Nanobody substitutions against a bacterial ABM domain-containing protein

Target sequence: MSEQAGPIAQTPAPPYTAVIFTSLRTEGDHGYAVMSARMTELASQQPGFLGVESAREGVGITVSYWRDDDAAAAWKQVAEHLIAQERGRAVWYDDYVVRVATVTRAYGPKGTS

Starting nanobody (VHH): QLQLVESGGGLVQAGGSMRLSCAASGTLIINAMGWHRQAPGKQRELVARILSRFIIYDDSVKGRFTISRDNTKNTVYLQMNSLKVEDTAVYYCAAKAFDRTPNPETKEYWGQGTQVTVSS

Structure prediction before any mutation:
């Protein structure tokens, strides 16, 4: 099976919150594939989840979209507890940064509506 | 609104294969699609779900079933191989979706279901 880029997340009309997770992975899986899938499933079940998209080529970038800042903050609490229960972040990442931004405009070939 | 139409069910011998399809139509934004099943006397349970590039399978079907999505058609597929009598159930397509307005509410939508019967 050929690998394909994941779909572009479809989002409602702005505003909404983007959580941008940029990371460098440690060598080896160390349970990351299982944890990553579990975290994505949990995110999709949280109030206010709108979508997610990700790609990795050396640097990994995952962007999740949330109805508002409160929804994003609530998700952060869930994610932090899950990571603390499992292995701690140093097992999976050499480095990472999380940026939280308000999306005020969005457009593309299909228009903004 | 969102309509989900399943196809592909029927009768198959144990060890056989079957492919289910679910086409979504409507104006909602779909953020996840998948399959659930309900055997007689049991609760509806998740079989597989696809969200972006992430796929989840129930442990009982992992390695035998494959979910996929046609990026151009809002259609999800379930390829079922090495079928067992215990896979007999009504299979439901499900989607999580919201409208394009600001601050939307995400809802879960269901198809009518398609019967899969695996005979020994």
């Amino acid at each position: 099976m050929s690998e394909q880029a994941g779909p572009i997340a479809q989002t409602p009309a702005p505003p909404y919150t983007a959580v941008i997770f940029t990371s460098l992975r440690t060598e080896g899986d160390h349970g990351y594939a299982v944890m990553s899938a579990r975290m994505t499933e949990l995110a999709s079940q949280q109030p206010g989840f709108l979508g997610v998209e990700s790609a990795r080529e050396g640097v990994g970038i995952t962007v999740s979209y949330w109805r508002d800042d409160d929804a994003a903050a609530a998700w952060k609490q869930v994610a932090e507890h899950l990571i603390a229960q499992e292995r701690g972040r140093a097992v999976w990442y050499d480095d990472y940064v999380v940026r939280v931004a308000t999306v005020t405009r969005a457009y593309g070939p299909k228009g903004t509506s | 609104q969102l309509q989900l139409v399943e196809s592909g069910g029927g009768l198959v011998q144990a060890g056989g294969s079957m492919r289910l399809s679910c086409a979504a139509s409507g104006t909602l934004i779909i953020n996840a699609m998948g399959w659930h099943r309900q055997a007689p006397g049991k609760q509806r349970e998740l079989v597989a779900r696809i969200l972006s590039r992430f796929i989840i399978y129930d442990d009982s079907v992992k390695g035998r079933f494959t979910i996929s999505r046609d990026n151009t058609k809002n259609t999800v597929y379930l390829q079922m191989n090495s079928l067992k009598v215990e896979d007999t159930a009504v299979y439901y397509c499900a989607a999580k979706a919201f409208d394009r307005t600001p601050n939307p509410e995400t809802k879960e939508y269901w198809g009518q279901g398609t019967q899969v019967t695996v005979s020994s």

The target site comprised an N-terminal loop including Gln10 to Ala13, a helix carrying Thr40, Glu41 and Ser44, Phe49 with the strand from Leu50 to Ser54, and a loop bearing Arg67. The binder's CDR2 lay against the helix and strand, while CDR1 and CDR3 met the N-terminal loop and CDR3 also reached Leu50 and Arg67. Numbering is sequential along each chain and follows no antibody scheme.

Every structure and binding outcome here was computed, and none was measured. Each candidate was built on, and compared with, the best design so far, called the working design.

1. I29N with T106Y came out far behind the start in the prediction. Binder Ile29 had rested against target Gln10, while binder Thr106 only grazed target Phe49. Asparagine offers less nonpolar surface and tyrosine needs more room, so either could have hurt, but the candidate could not be placed reliably enough to tell.

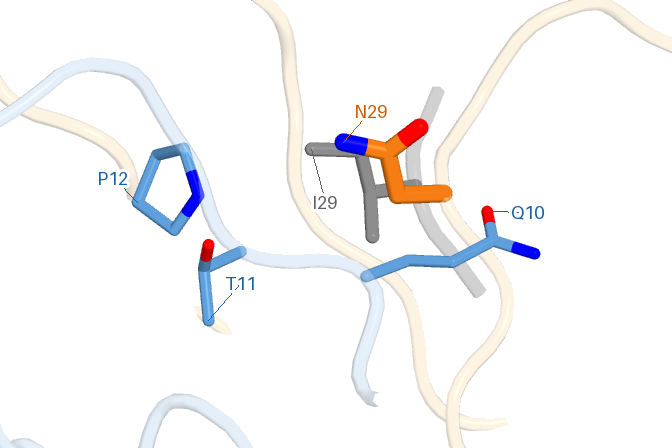
I29N beside target Gln10, Thr11 and Pro12, with the old side chain gray, the new one orange and target residues blue. Only one of the repeated predictions is pictured each time, with dashes for its possible hydrogen bonds; the text counts only contacts that most of the models share.

2. R49S, F98V and R100I were predicted to be severely damaging, leaving no dependable binding geometry. Serine could not reproduce binder Arg49's salt bridge to target Glu41, and valine probably covered less of target Thr11, Pro12 and Leu50 than the phenyl ring had. Binder Arg100 had bonded to target Ala13 backbone to backbone, which made its side chain's role less clear.

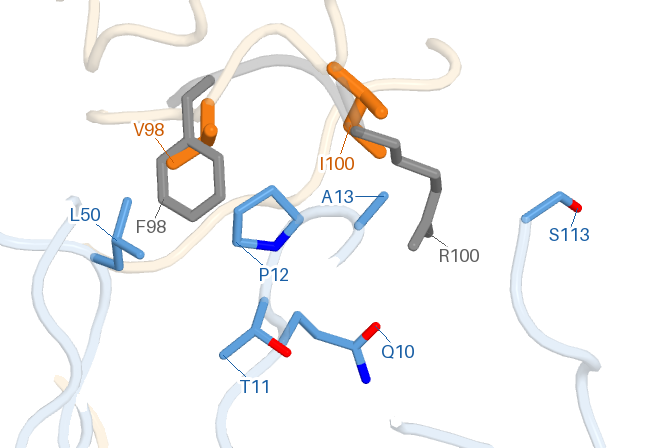
F98V and R100I, laid onto the earlier pose, near target Pro12, Ala13 and Leu50.

3. With R49K and F98N, predicted affinity decreased sharply, and the binder's placement was uncertain. Lysine kept the positive charge suited to target Glu41, though without arginine's reach or forked hydrogen bonding. Asparagine seemed a poor match for the nonpolar target Pro12 and Leu50, but the two effects could not be separated.

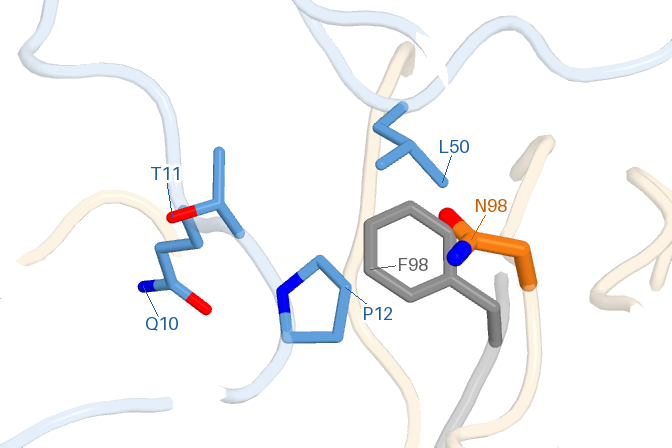
F98N beside target Thr11, Pro12 and Leu50.

4. L51T plus N103I was predicted to be very harmful, and no trustworthy complex emerged. Binder Leu51 had nestled among target Thr40, Phe49 and Val52, a patch that the smaller, more polar threonine may have filled badly. Isoleucine's side chain also could not replace the hydrogen bond from binder Asn103 to target Arg67.

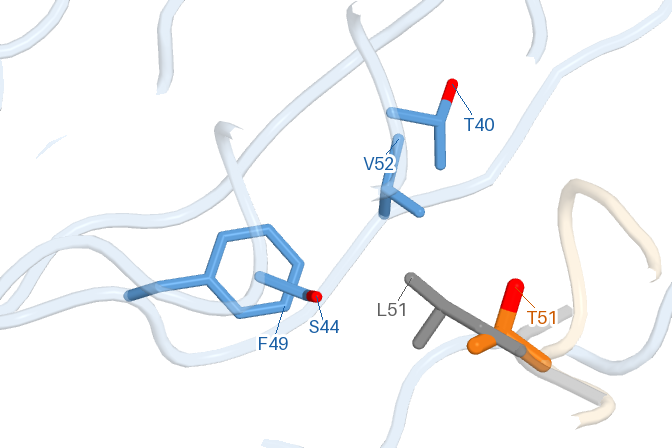
L51T, laid onto the earlier pose, among target Thr40, Ser44, Phe49 and Val52.

5. I29L and I55L came out ahead in the prediction, and both entered the working design. Binder Leu29 reached target Thr11 as well as Gln10, whereas position 55 had no consistent target contact before or after. Elsewhere, binder Ile30 gained a backbone hydrogen bond to target Gln10, binder Leu51 met target Ser44, and binder Ile56 lost target Ala37. The loops may have settled into a better fit, through either substitution or both.

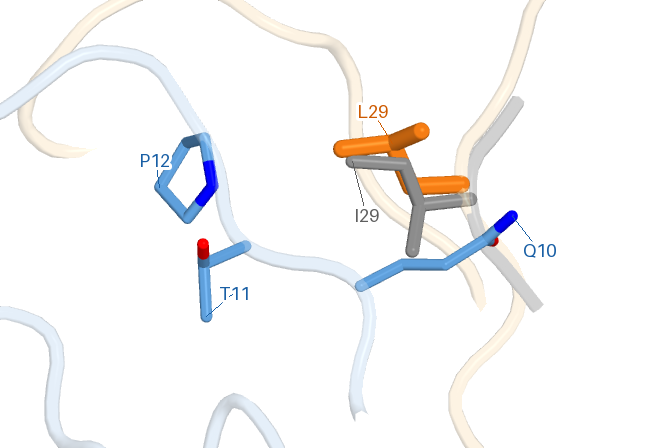
I29L beside target Gln10, Thr11 and Pro12.

6. N31F with R100W greatly decreased predicted affinity. Binder Asn31 had lain against target Phe49 and Leu50, hydrogen bonding to the latter's backbone. A phenyl ring cannot make that bond, and two bulky aromatics may have crowded the interface, although the model was too uncertain to show it.

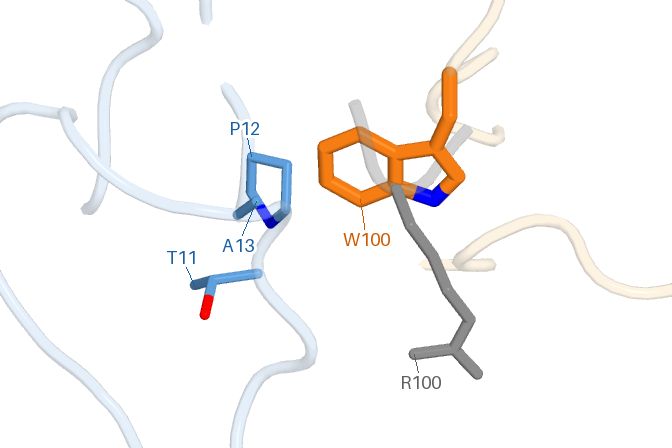
R100W, laid onto the earlier pose, near target Thr11, Pro12 and Ala13.

7. The I56Y and N103D candidate came out behind in the prediction. Binder Tyr56 kept the contact with target Glu41, and binder Asp103 formed a salt bridge with target Arg67 in place of asparagine's hydrogen bond and packing. Target Ser44 gained a backbone hydrogen bond from binder Lys96 but lost touch with binder Leu51. These contacts did not clearly explain the decline; perhaps the new charge pair failed to repay the cost of shedding water.

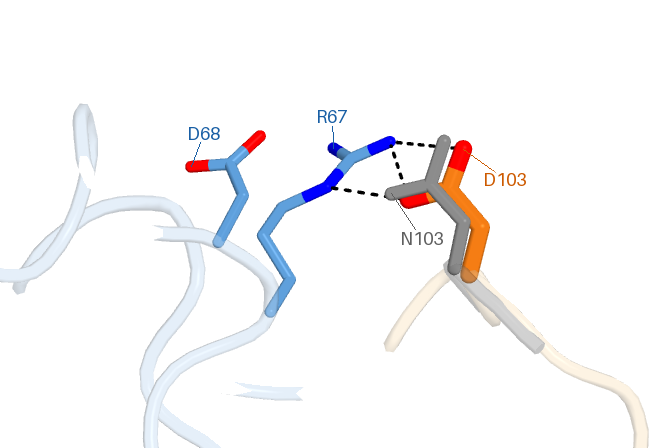
N103D near target Arg67 and Asp68.

8. L51I and F98Y were predicted to be tolerated, with about level results, and were not carried forward. Binder Ile51 touched target Thr40, Ser44 and Phe49, as leucine had. Binder Tyr98 stayed on target Pro12 and Leu50, lost Thr11, and hydrogen bonded to the backbones of Gln10 and Leu50. Binder Asn31 also bonded to the target Phe49 backbone, yet the extra bonds brought no net predicted gain.

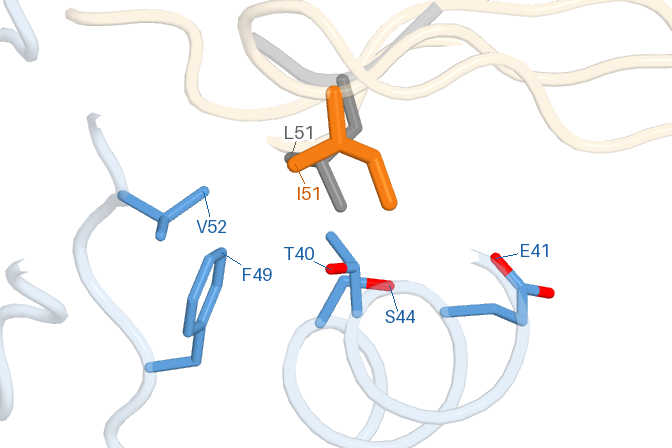
L51I among target Thr40, Ser44, Phe49 and Val52.

9. With L29I and L51I, predicted affinity increased, and this became the working design. The restored binder Ile29 held target Gln10 and Thr11, while binder Ile51 kept target Thr40 and Ser44 but not Phe49. Binder Asn31 gained a hydrogen bond to the target Phe49 backbone, and binder Ile30 lost its bond to target Gln10. The Asn31 bond appeared both times L51I was introduced, hinting that isoleucine helped seat CDR1, though neither candidate isolated it.

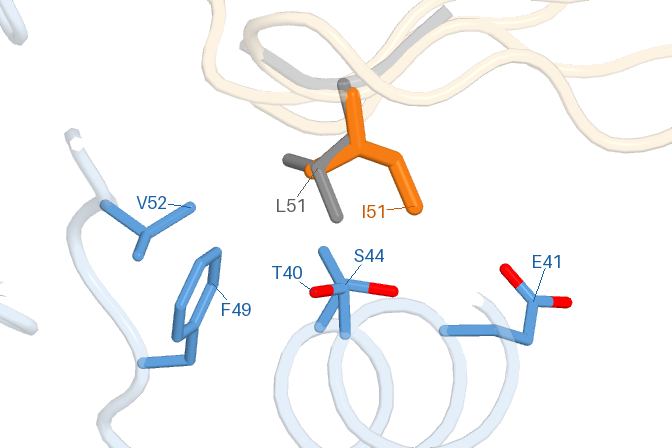
L51I with target Thr40, Glu41, Ser44 and Phe49.

10. R49K, R100N and P104F fell far behind in the prediction, without a credible docked arrangement. Binder Pro104 had fitted against target Pro12 and Leu50, and phenylalanine may have both loosened CDR3 and overfilled that spot. Lysine might also have weakened the salt bridge to target Glu41.

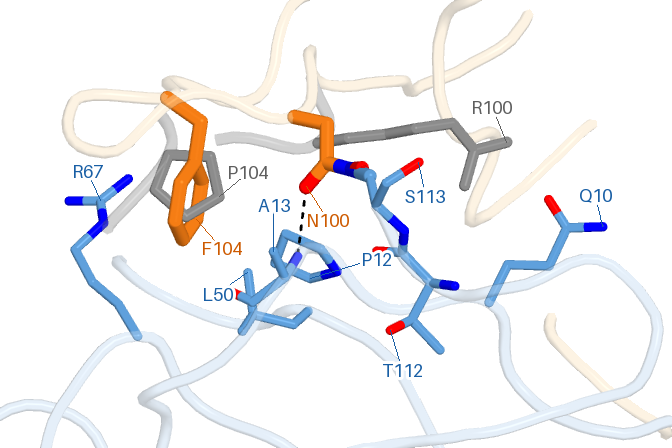
P104F and R100N near target Pro12, Ala13, Leu50 and Arg67.

11. N31D with S52R was predicted to be highly damaging, and the binding mode was unresolved. Binder Asn31 had hydrogen bonded to the backbones of target Phe49 and Leu50, and binder Ser52 to that of target Val52. Aspartate lacks asparagine's side-chain donor, and arginine was plausibly too long for such a close approach to the strand.

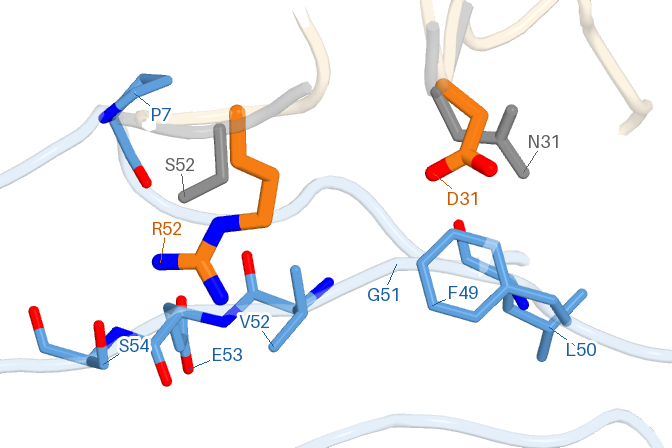
S52R and N31D, laid onto the earlier pose, along target Phe49 to Ser54.

12. R53G and R100H were predicted to be harmless but no real help, so the working design stood. Binder Arg53 had touched target Gly6 and hydrogen bonded to Ser54, whereas glycine merely brushed target Pro7, suggesting those contacts were dispensable. Binder His100 preserved the backbone hydrogen bond with target Ala13, which evidently did not require arginine.

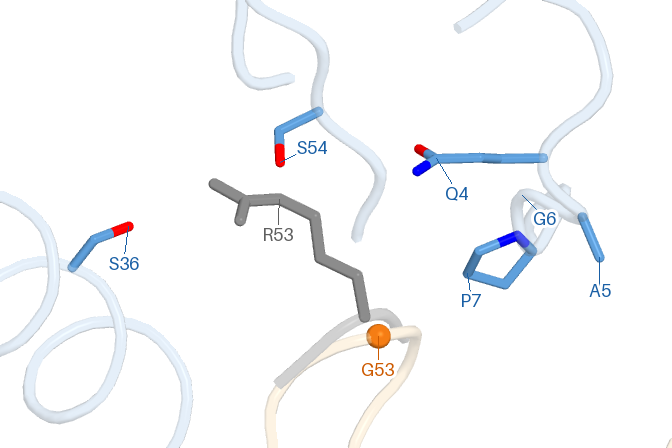
R53G near target Gly6, Pro7 and Ser54.

13. S52N, I56T and D99P were together predicted to be advantageous, and all three joined the working design. Binder Asn52 kept serine's packing and hydrogen bond with target Val52, added contacts with target Gly6 and Pro7, and bonded to the Pro7 backbone. Binder Thr56 still met target Glu41, binder Pro99 skimmed target Pro12 as aspartate had, and binder Phe54 gained target Val52. The longer amide may have bridged the target's loop and strand, and proline may have stiffened CDR3, but the credit belonged to the set.

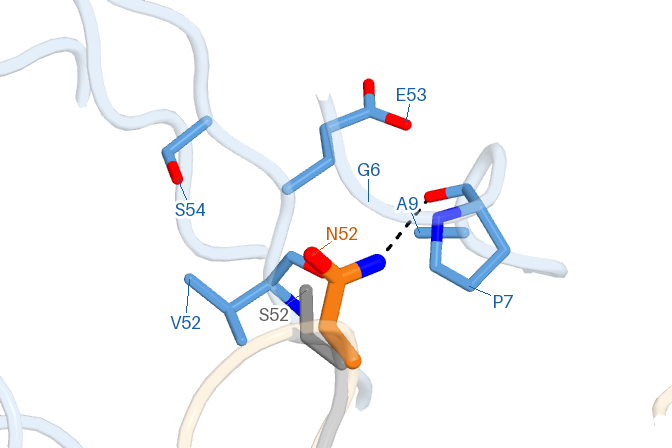
S52N with target Gly6, Pro7 and Val52.

14. For F98W with R100M, predicted affinity decreased steeply, and no reliable contacts could be read. Binder Phe98 had covered target Pro12 and Leu50. Since tyrosine had been tolerated there, tryptophan's double ring was possibly too wide, although methionine may have contributed.

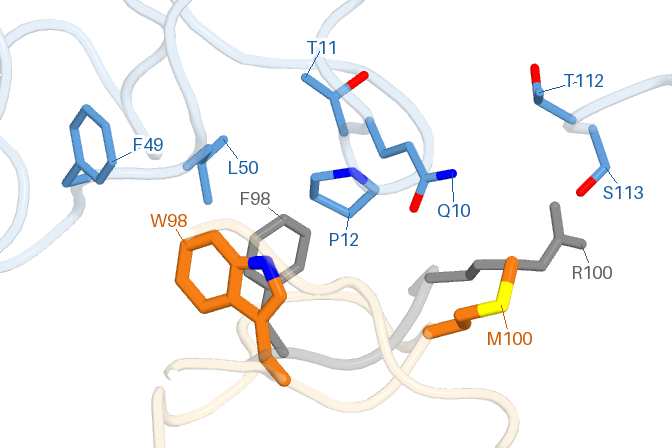
F98W and R100M near target Pro12, Phe49 and Leu50.

15. F98L plus N103E was predicted to be harmful. Binder Leu98 still touched target Pro12 and Leu50, but binder Glu103 lost the hydrogen bond to target Arg67 and scarcely reached it. Binder Asn31 lost its bond to target Phe49, and binder Ile51 slipped off target Ser44 and Phe49. These losses apparently outweighed new contacts from binder Ile29 to target Pro12 and from binder Asn52 to the target Ser54 backbone.

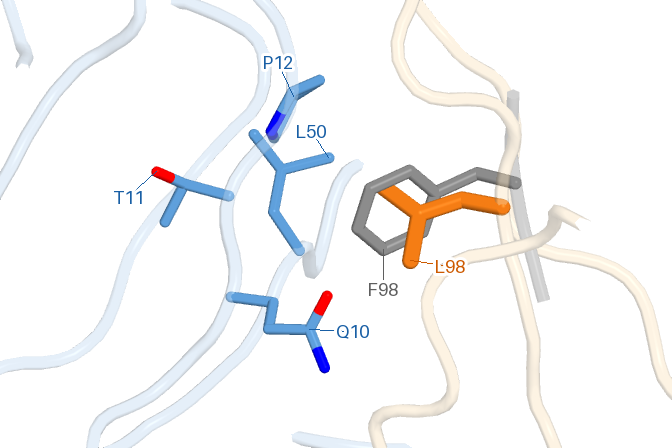
F98L beside target Thr11, Pro12 and Leu50.

16. N52D, R53S and P104L came out far behind in the prediction, with no convincing fit. Aspartate removed the donor that probably linked binder Asn52 to the target Pro7 and Val52 backbones, and leucine replaced the compact ring lying on target Pro12 and Arg67. R53S seemed less suspect given the earlier glycine result, though binder Arg53 had since acquired a salt bridge to target Glu3.

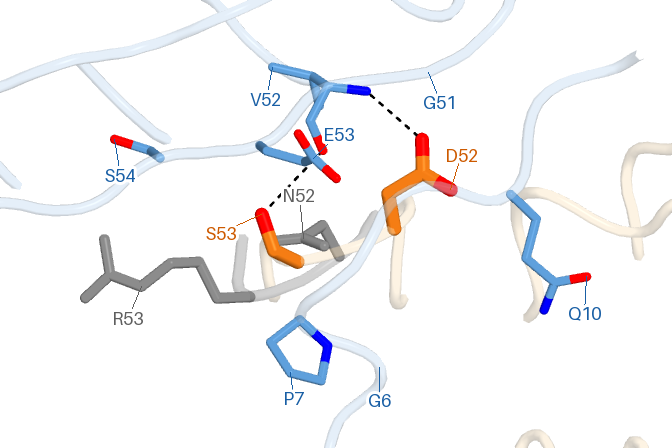
N52D and R53S near target Gly6, Pro7, Val52 and Ser54.

17. R100G with N103S was predicted to be strongly damaging and left the binder's position in doubt. Glycine may have made the backbone that paired with target Ala13 too flexible, while serine may have been too short to hold target Arg67 as binder Asn103 had.

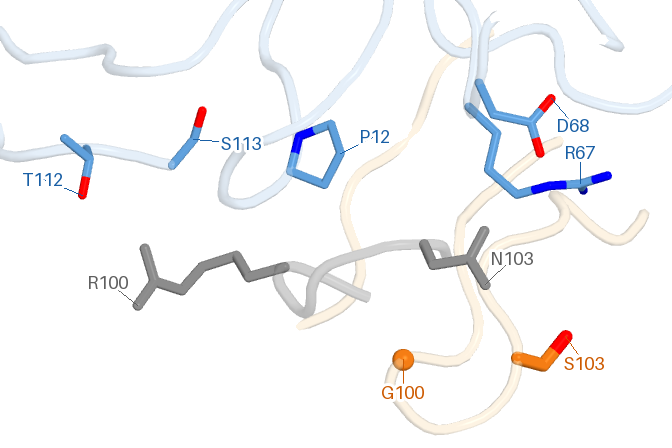
R100G and N103S, laid onto the earlier pose, near target Pro12, Arg67 and Asp68.

The best design overall was candidate 13: QLQLVESGGGLVQAGGSMRLSCAASGTLIINAMGWHRQAPGKQRELVARIINRFLTYDDSVKGRFTISRDNTKNTVYLQMNSLKVEDTAVYYCAAKAFPRTPNPETKEYWGQGTQVTVSS

It differed from the start by L51I, S52N, I55L, I56T and D99P and came out far ahead of it in the prediction, with moderate confidence in the modelled interface.

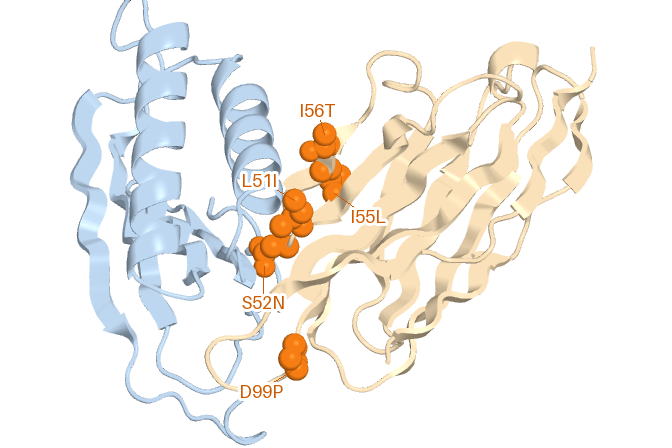
The whole final complex, with the target pale blue, the binder pale orange and side chains that differ from the start as orange spheres.

For this target, the predictions favored small neutral hydrogen bond donors facing its exposed backbone: binder Asn31 for target Phe49 and Leu50, and binder Asn52 for target Pro7 and Val52. They also favored closely sized nonpolar groups, with binder Ile29 on the N-terminal loop, Ile51 against the helix, and Phe98 (or tyrosine) and Pro104 around target Pro12. Binder Arg49 paired with target Glu41, and neutral binder Asn103 with target Arg67. Binder position 100 held target Ala13 through its backbone, with histidine the only replacement seen in a tolerated candidate.

The predictions argued against acidic side chains at binder positions 31, 52 and 103, much larger ones at 31, 52 and 104, a small polar one at 51, smaller residues or tryptophan at 98, and replacing Arg49. Because every candidate combined substitutions, each of these single-position preferences remained an inference.